A helix-borne leucine stands out in this site on small ribosomal subunit protein uS19 from Candidatus Micrarchaeota: it is a nonpolar residue among charged neighbours, and three aromatic side chains of the starting antibody Fv gather around it. The structures and outcomes here are all computed rather than measured, so every effect on binding is a prediction.

Target sequence: MITVKKDVWKGYTEEQLKEMPLDQFLKLVNARERRAIKRALEETNMEYRMLIDKVRKMKKSGKVKPIKTHCREAVIIPEWLGLRFLVHNGKEWKPVDITLQRLGRRLGEFSFPVKFIKHSGPGVGATRGSKFVPLK

Starting design: VH: EVQLVESGGGLVQPGRSLRLSCAASGFYFFASDMNWVRQAPGKGLEWVSGINYNGRKKSYADSVQGRFTISRDNGKNSLYLQMNSLRAEDTALYFCAKGPDFLSDRYDLSVWGQGTMVTVSS VL: QSELTQPRSVSGSPGQSVTISCTGSSSNIGAGTDIHWYQQHPGKAPKLLISGNDKRSSGVPDRFSGSKSGNTASLTISGLQAEDEADYYCQSYDDSLGVYVFGTGTDVTVL

In silico complex, binder last:
């Protein structure tokens, strides 16, 4: 559902972001995201670099389909707006749609592990007066 | 304030060598392709050479192939052009120009330096 | 041919429109090839005006517009002003060769 609020990220509309040079985008993200992108460009993170290249190759072919990846640390960049990723969570592929509000975040933030609970043992149960909370 | 500052030009005799430098500031140099473009006095713009962001792909105009070598040092935010076997027709103002960044597919030249003059004359 | 052809000069009176053409082969300027435009005042470095056929660079006035059709790109300056007197260059990129190609340049005179 489209809200009545303006759809902007750090004051920029989707159209502005799609036309934005990388240099300007790098100034808008935090230093951690900047370093992650730098590592892809320097090929010290080849998984992220190969993901960037894979998406570009898919877009040039004209056949837009969901992109499978294990690269949970990948920073979401403007050229990915409107695409769907299938991000592996350790057991299965979870769909992740790239929206404006997800720019600059990591793909893995939106692909929760299926079972990370634990386990604290038997008897996790209804404690009177409290909500069930997954144990670790 | 993106800035590109060229240096290393001068008067040289044909057959000699010069090395041009370009100091970059105000942008993330490691993410951008870089180029040299020259302009002979009273003439138009001629692209000379380009190098991609990490230095692994280099290209040259036919007129300089085999004589000029482009290189970059991302640690120093610097671009270089080694010009060997210089000829009178290499006389020109040489500009350093910022090409597309890694994420862009538009091959424009978005920022230019003021140029350094190379004169090749006996 | 690895050159983009432009008229040598065009002129107009203040307030008029002028259009500069940039023509090449299908490999230089055909479908899928972006054309960029630069302005160069005497003694100054070139400045990017238009990128991607029709997108004005930051700070470029609305009176500058670009378009492309077939093997011809056009830069139009509407409402011509004295400071628009300069040389103008188009440029393409040949992806298969990895080379930039400049147009021959156009001297715009404001009468």
């Amino acid at each position: 559902m489209i809200t009545v609020k303006k759809d902007v990220w750090k004051g920029y509309t989707e159209e502005q972001l799609k036309e934005m040079p990388l240099d300007q985008f790098l100034k808008l993200v935090n230093a951690r995201e900047r370093r992650a992108i730098k590592r892809a460009l320097e090929e010290t993170n080849m998984e992220y670099r190969m993901l960037i290249d894979k998406v570009r190759k898919m877009k040039k072919s004209g056949k837009v389909k969901p992109i499978k990846t294990h690269c949970r640390e990948a920073v979401i960049i403007p050229e990915w707006l409107g695409l769907r990723f299938l991000v592996h969570n350790g057991k299965e592929w979870k769909p992740v749609d790239i929206t404006l509000q997800r720019l600059g975040r990591r793909l893995g933030e939106f692909s929760f592990p299926v079972k990370f609970i634990k386990h604290s043992g038997p008897g996790v149960g209804a404690t009177r007066g409290s909500k069930f909370v997954p144990l670790k | 304030e993106v800035q590109l500052v060229e240096s290393g030009g001068g008067l040289v005799q044909p057959g000699r060598s010069l090395r041009l430098s370009c100091a970059a500031s105000g942008f993330y140099f490691f993410a951008s392709d870089m180029n040299w473009v020259r302009q002979a006095p009273g003439k138009g713009l001629e692209w000379v050479s380009g190098i991609n962001y990490n230095g692994r792909k280099k290209s040259y105009a036919d007129s300089v192939q085999g004589r000029f070598t482009i290189s970059r040092d991302n640690g120093k935010n610097s671009l270089y052009l080694q010009m060997n076997s210089l000829r009178a027709e290499d006389t020109a103002l040489y500009f350093c120009a910022k090409g597309p960044d890694f994420l862009s597919d538009r091959y424009d030249l978005s920022v230019w330096g003021q140029g350094t003059m190379v004169t090749v004359s006996s | 041919q690895s050159e983009l052809t432009q008229p040598r000069s065009v002129s107009g009176s203040p307030g008029q429109s002028v259009t500069i053409s940039c023509t090449g082969s299908s490999s230089n300027i055909g479908a899928g090839t972006d054309i960029h435009w630069y302005q160069q005042h005497p003694g100054k470095a070139p400045k990017l005006l238009i990128s991607g056929n029709d997108k004005r660079s930051s700070g470029v006035p609305d009176r500058f517009s670009g378009s492309k059709s077939g093997n011809t790109a056009s830069l139009t300056i509407s409402g011509l002003q004295a400071e628009d007197e300069a040389d103008y260059y188009c440029q393409s990129y040949d992806d298969s060769l990895g080379v930039y190609v400049f147009g021959t340049g156009t001297d715009v005179t404001v009468l």

Antibody residues are marked HC (heavy chain) or LC (light chain), and unmarked residues belong to the target. Numbering runs sequentially along each chain and follows no antibody convention.

At the start, HC Phe30, HC Tyr53 and HC Phe102 surround that leucine, Leu41. HC Tyr28 lies along Asp23, Leu26, Lys27 and Arg34, while HC Asp101 and HC Leu103 meet Leu22. HC Arg56 pairs with Glu43.

The variant HC Phe27His is inferior to the starting design by the score. This CDR-H1 phenylalanine only grazes Asp23, yet with the smaller, more polar histidine the antibody cannot be placed reliably. So slight a contact does not explain the loss.

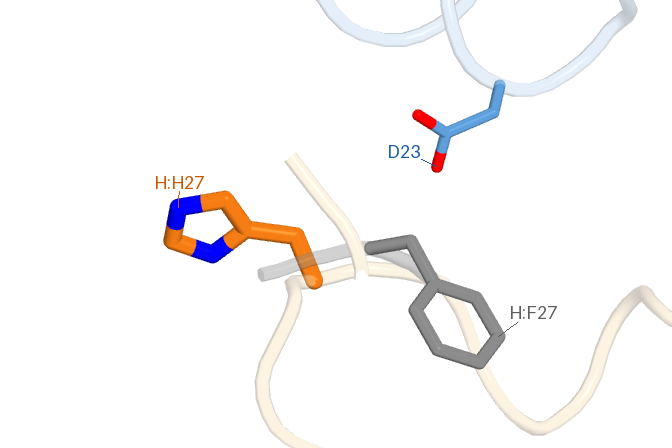
HC Phe27His is overlaid on the earlier pose near Asp23, with the old side chain gray, the new one orange and the target blue. In every panel, a dashed line is a polar contact in that particular model; the text counts only contacts that most of the models share.

HC Phe102Trp also proves inferior. The CDR-H3 phenylalanine nestles among Leu41, Arg49, Ile52 and Arg56, and its backbone hydrogen-bonds to Arg56. Tryptophan yields no dependable model of the complex, perhaps because its double ring is too broad for this space.

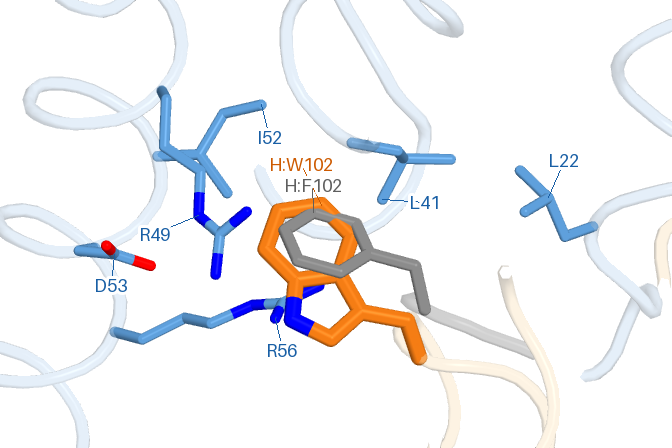
HC Phe102Trp is shown among Leu41, Arg49, Ile52 and Arg56.

With HC Asp101Glu, the result is inferior by the score. The aspartate rests against Leu22 and hydrogen-bonds to its backbone, whereas the glutamate's placement is uncertain. Since the charge is unchanged, the extra methylene may spoil a short, directional bond.

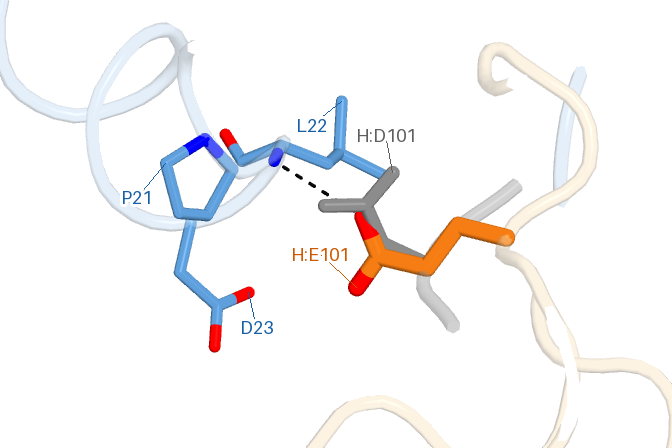
HC Asp101Glu appears beside Pro21, Leu22 and Asp23.

The score rates HC Phe102Leu inferior, and the starting design remains the running best. No clear arrangement replaces the ring's contacts with Leu41, Arg49, Ile52 and Arg56. Hydrophobicity alone seems insufficient here, as a branched side chain cannot offer the flat face of a ring.

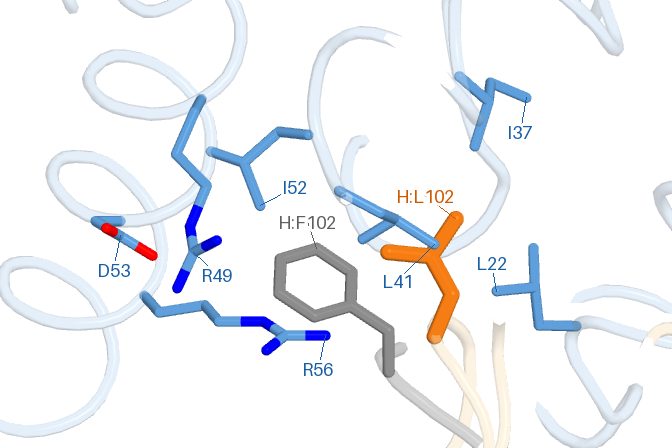
HC Phe102Leu is superimposed on the earlier pose among Leu41, Arg49, Ile52 and Arg56.

Together, HC Arg56Lys and HC Phe102Tyr are superior by the score, and both enter the running best. HC Lys56 preserves the salt bridge to Glu43. HC Tyr102 keeps the ring against Leu41, Arg49 and Ile52, retains the backbone bond to Arg56, and adds hydrogen bonds to Arg49 and Asp53. Packing against the target's Arg56 passes to HC Leu103, and HC Asp105 gains a salt bridge to the same arginine. A hydroxyl that reaches the polar edge of a nonpolar patch is a plausible source of the gain, but the two edits are not separated.

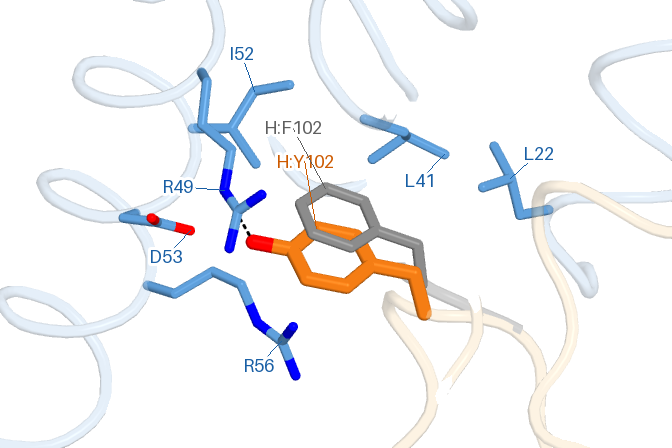
HC Phe102Tyr is drawn with Leu41, Arg49, Ile52, Asp53 and Arg56.

Combining HC Tyr28Trp with HC Ser104Tyr gives a variant far inferior to the new running best. HC Tyr28 lies against Leu26, Lys27 and Arg34, hydrogen-bonding to Arg34 and, through its backbone, to Asp23. HC Ser104 merely brushes Arg56. The variant has no settled pose, and either enlarged side chain could be responsible.

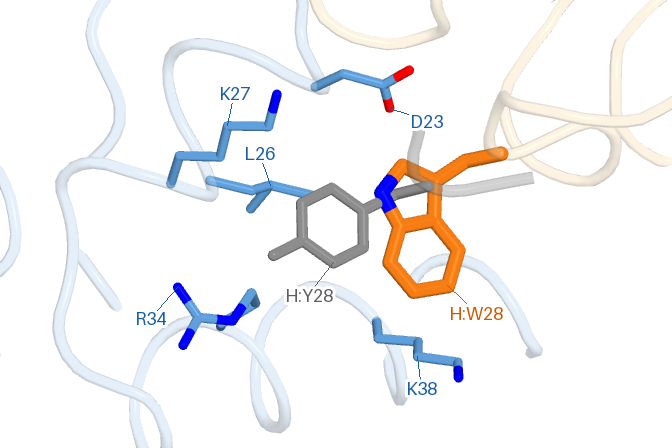
HC Tyr28Trp is shown near Asp23, Leu26, Lys27 and Arg34.

HC Tyr28Phe with HC Asp105Phe is likewise far inferior by the score. One edit removes the hydroxyl available to Arg34, and the other removes the charge paired with Arg56. The new contacts cannot be read with confidence, and the cost cannot be divided between the edits.

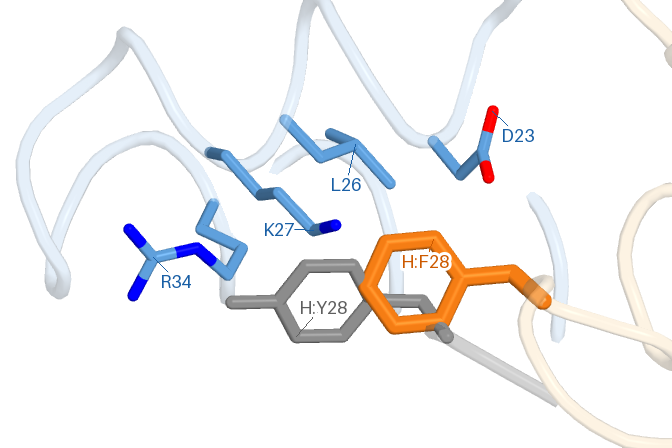
HC Tyr28Phe appears with Asp23, Leu26, Lys27 and Arg34.

On its own, HC Tyr28His is inferior by a wide margin. The tyrosine's contacts give way to an ill-defined complex. Histidine is aromatic and can form hydrogen bonds, but it is probably too short to cover Leu26 and Lys27 while also reaching Arg34.

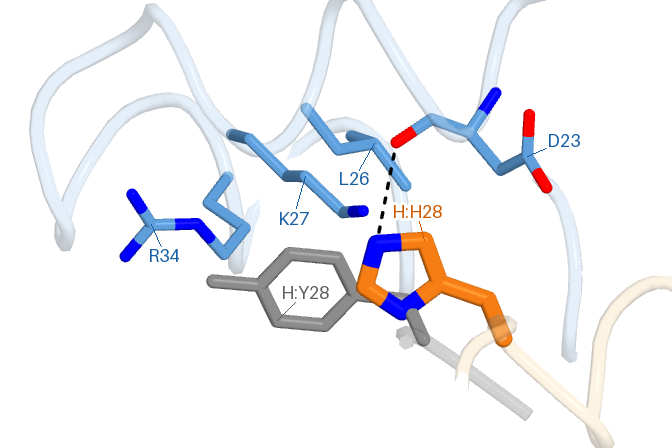
HC Tyr28His is seen alongside Asp23, Leu26, Lys27 and Arg34.

By the score, HC Tyr28Arg is far inferior too. It leaves the docking unresolved, and it brings a positive charge to a position flanked by Lys27 and Arg34. Taken together, the replacements suggest that this surface suits tyrosine's particular combination of a neutral ring and a terminal hydroxyl.

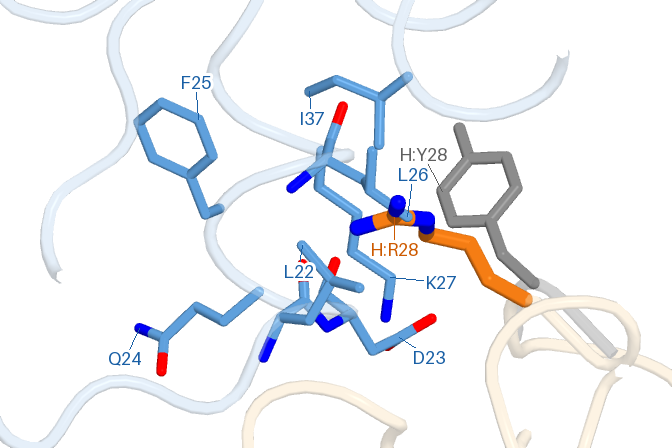
HC Tyr28Arg is overlaid on the earlier pose near Asp23, Leu26 and Lys27.

The pair HC Leu103Asp and HC Asp105Gln comes out greatly inferior. In the running best, the leucine touches Leu22 and Arg56 and makes a backbone hydrogen bond to Arg56, while the aspartate forms a salt bridge with that arginine. No trustworthy pose emerges for the variant. Charging a nonpolar contact and neutralizing an ion pair could each contribute.

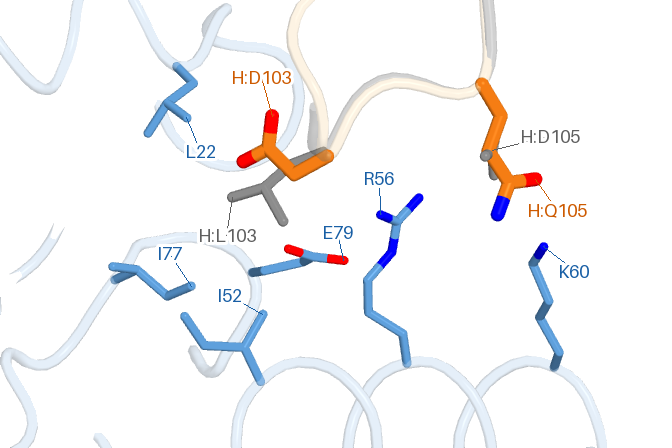
HC Leu103Asp and HC Asp105Gln are set on the earlier pose with Leu22, Ile52, Arg56, Lys60 and Glu79.

HC Lys56Glu makes the design far inferior by the score. The CDR-H2 lysine pairs with Glu43, whereas the glutamate variant finds no definite orientation. Repulsion between two carboxylates is the likely reason, since both arginine and lysine form the bridge from this position.

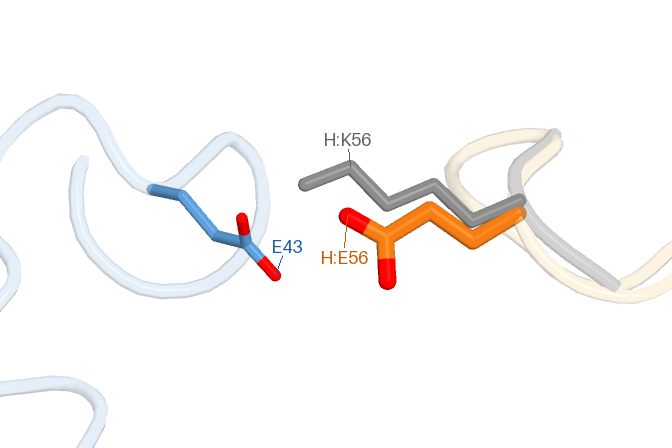
HC Lys56Glu is superimposed on the earlier pose beside Glu43.

The variant HC Asp101Phe is markedly inferior to the running best. There, the aspartate touches Leu22 and hydrogen-bonds to the backbones of both Leu22 and Asp23. A phenyl ring cannot make those bonds, and its position is uncertain. As with glutamate, the result suggests that a short polar side chain fits this spot.

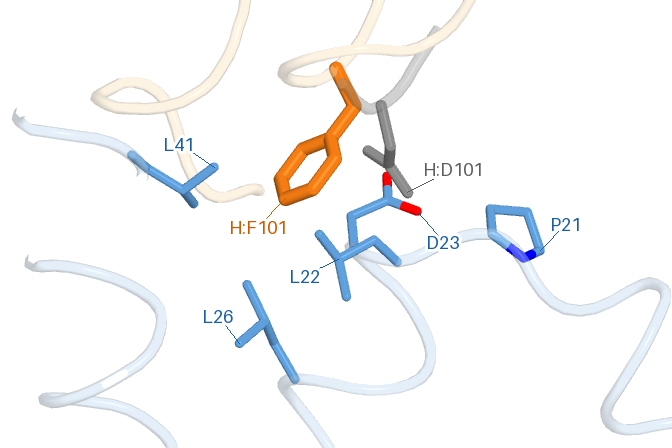
HC Asp101Phe is drawn with Pro21, Leu22, Asp23, Leu26 and Leu41.

HC Ala31Val is far superior by the score and joins the running best. The CDR-H1 alanine scarcely reaches Leu22, Leu26 and Leu41, whereas valine sits against Leu22, Asp23 and Leu41. Its two additional carbons appear to fill a gap between the target's leucines. The gain comes even though HC Asp101 and HC Leu103 lose their packing against Leu22.

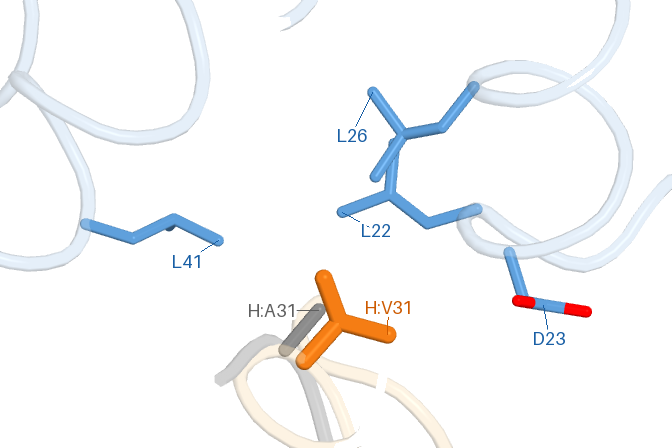
HC Ala31Val is shown among Leu22, Asp23, Leu26 and Leu41.

For HC Tyr102Gly, the outcome is far inferior. By now the tyrosine contacts Leu22, Leu41 and Ile52 and hydrogen-bonds to Arg49 and Asp53, while glycine offers only a backbone bond to Arg56. HC Asp105 also loses its salt bridge to Arg56. HC Asp101 regains its packing against Leu22, which is apparently little compensation for the missing ring.

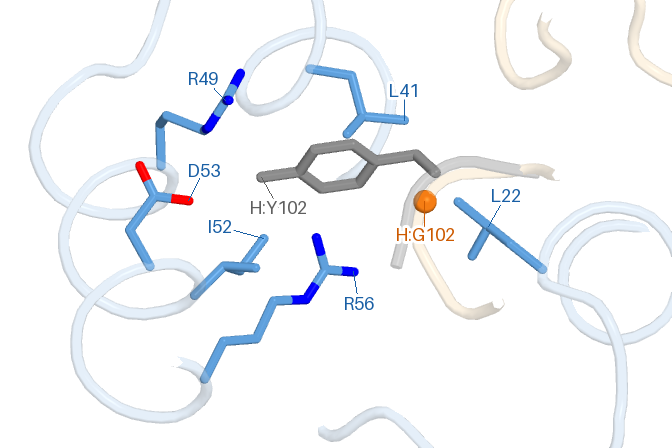
HC Tyr102Gly appears with Leu22, Leu41, Arg49, Ile52, Asp53 and Arg56.

The score rates HC Tyr53Phe far superior, and the edit is kept. The CDR-H2 ring stays on Leu41 but gives up its hydrogen bond to Arg49. A lost bond does not itself explain an improvement. Possibly the hydroxyl costs more to strip of water than it repays, particularly with HC Tyr102 already bonded to Arg49.

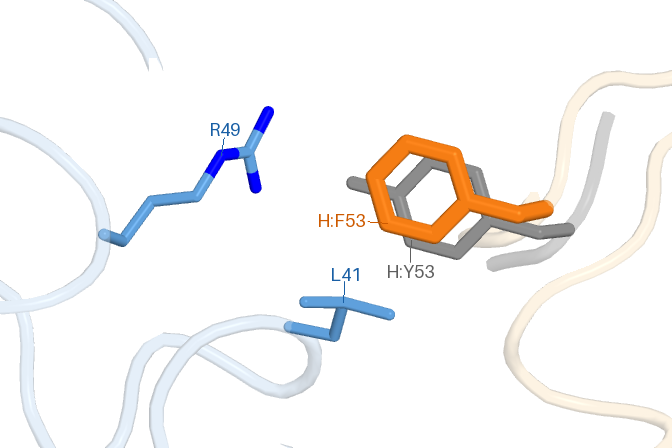
HC Tyr53Phe is seen beside Leu41 and Arg49.

The best design overall carries HC Ala31Val, HC Tyr53Phe, HC Arg56Lys and HC Phe102Tyr, with the LC unchanged. It is far superior to the start by the score, and its interface is predicted with confidence.

Final design: VH: EVQLVESGGGLVQPGRSLRLSCAASGFYFFVSDMNWVRQAPGKGLEWVSGINFNGKKKSYADSVQGRFTISRDNGKNSLYLQMNSLRAEDTALYFCAKGPDYLSDRYDLSVWGQGTMVTVSS VL: QSELTQPRSVSGSPGQSVTISCTGSSSNIGAGTDIHWYQQHPGKAPKLLISGNDKRSSGVPDRFSGSKSGNTASLTISGLQAEDEADYYCQSYDDSLGVYVFGTGTDVTVL

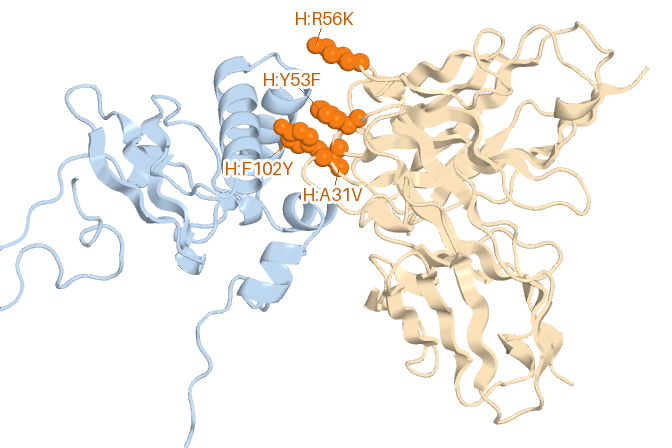
The whole final complex shows the target in pale blue, the antibody in pale orange and the side chains that differ from the start as orange spheres.

For this target, the predictions favor a closely fitted nonpolar cluster around Leu41 and Leu22, made from HC Phe30, a valine at HC 31, a phenylalanine at HC 53 and a single aromatic ring at HC 102. Tyrosine suits the places where a ring can also reach charged partners: HC 102 toward Arg49 and Asp53, and HC 28 toward Arg34.

Around that cluster, they favor a short aspartate at HC 101 for the backbone of Leu22 and Asp23, and a positive side chain at HC 56 for Glu43. The final model also sets HC Leu103 against Ile52, Arg56 and Glu79, pairs HC Asp105 with Arg56 and Lys60, and pairs HC Arg106 with Glu19, although no variant isolates these contributions. The predictions argue against replacing HC Tyr28, lengthening HC Asp101, reversing the charge at HC 56, putting histidine at HC 27, or exchanging the ring at HC 102 for tryptophan, leucine or glycine.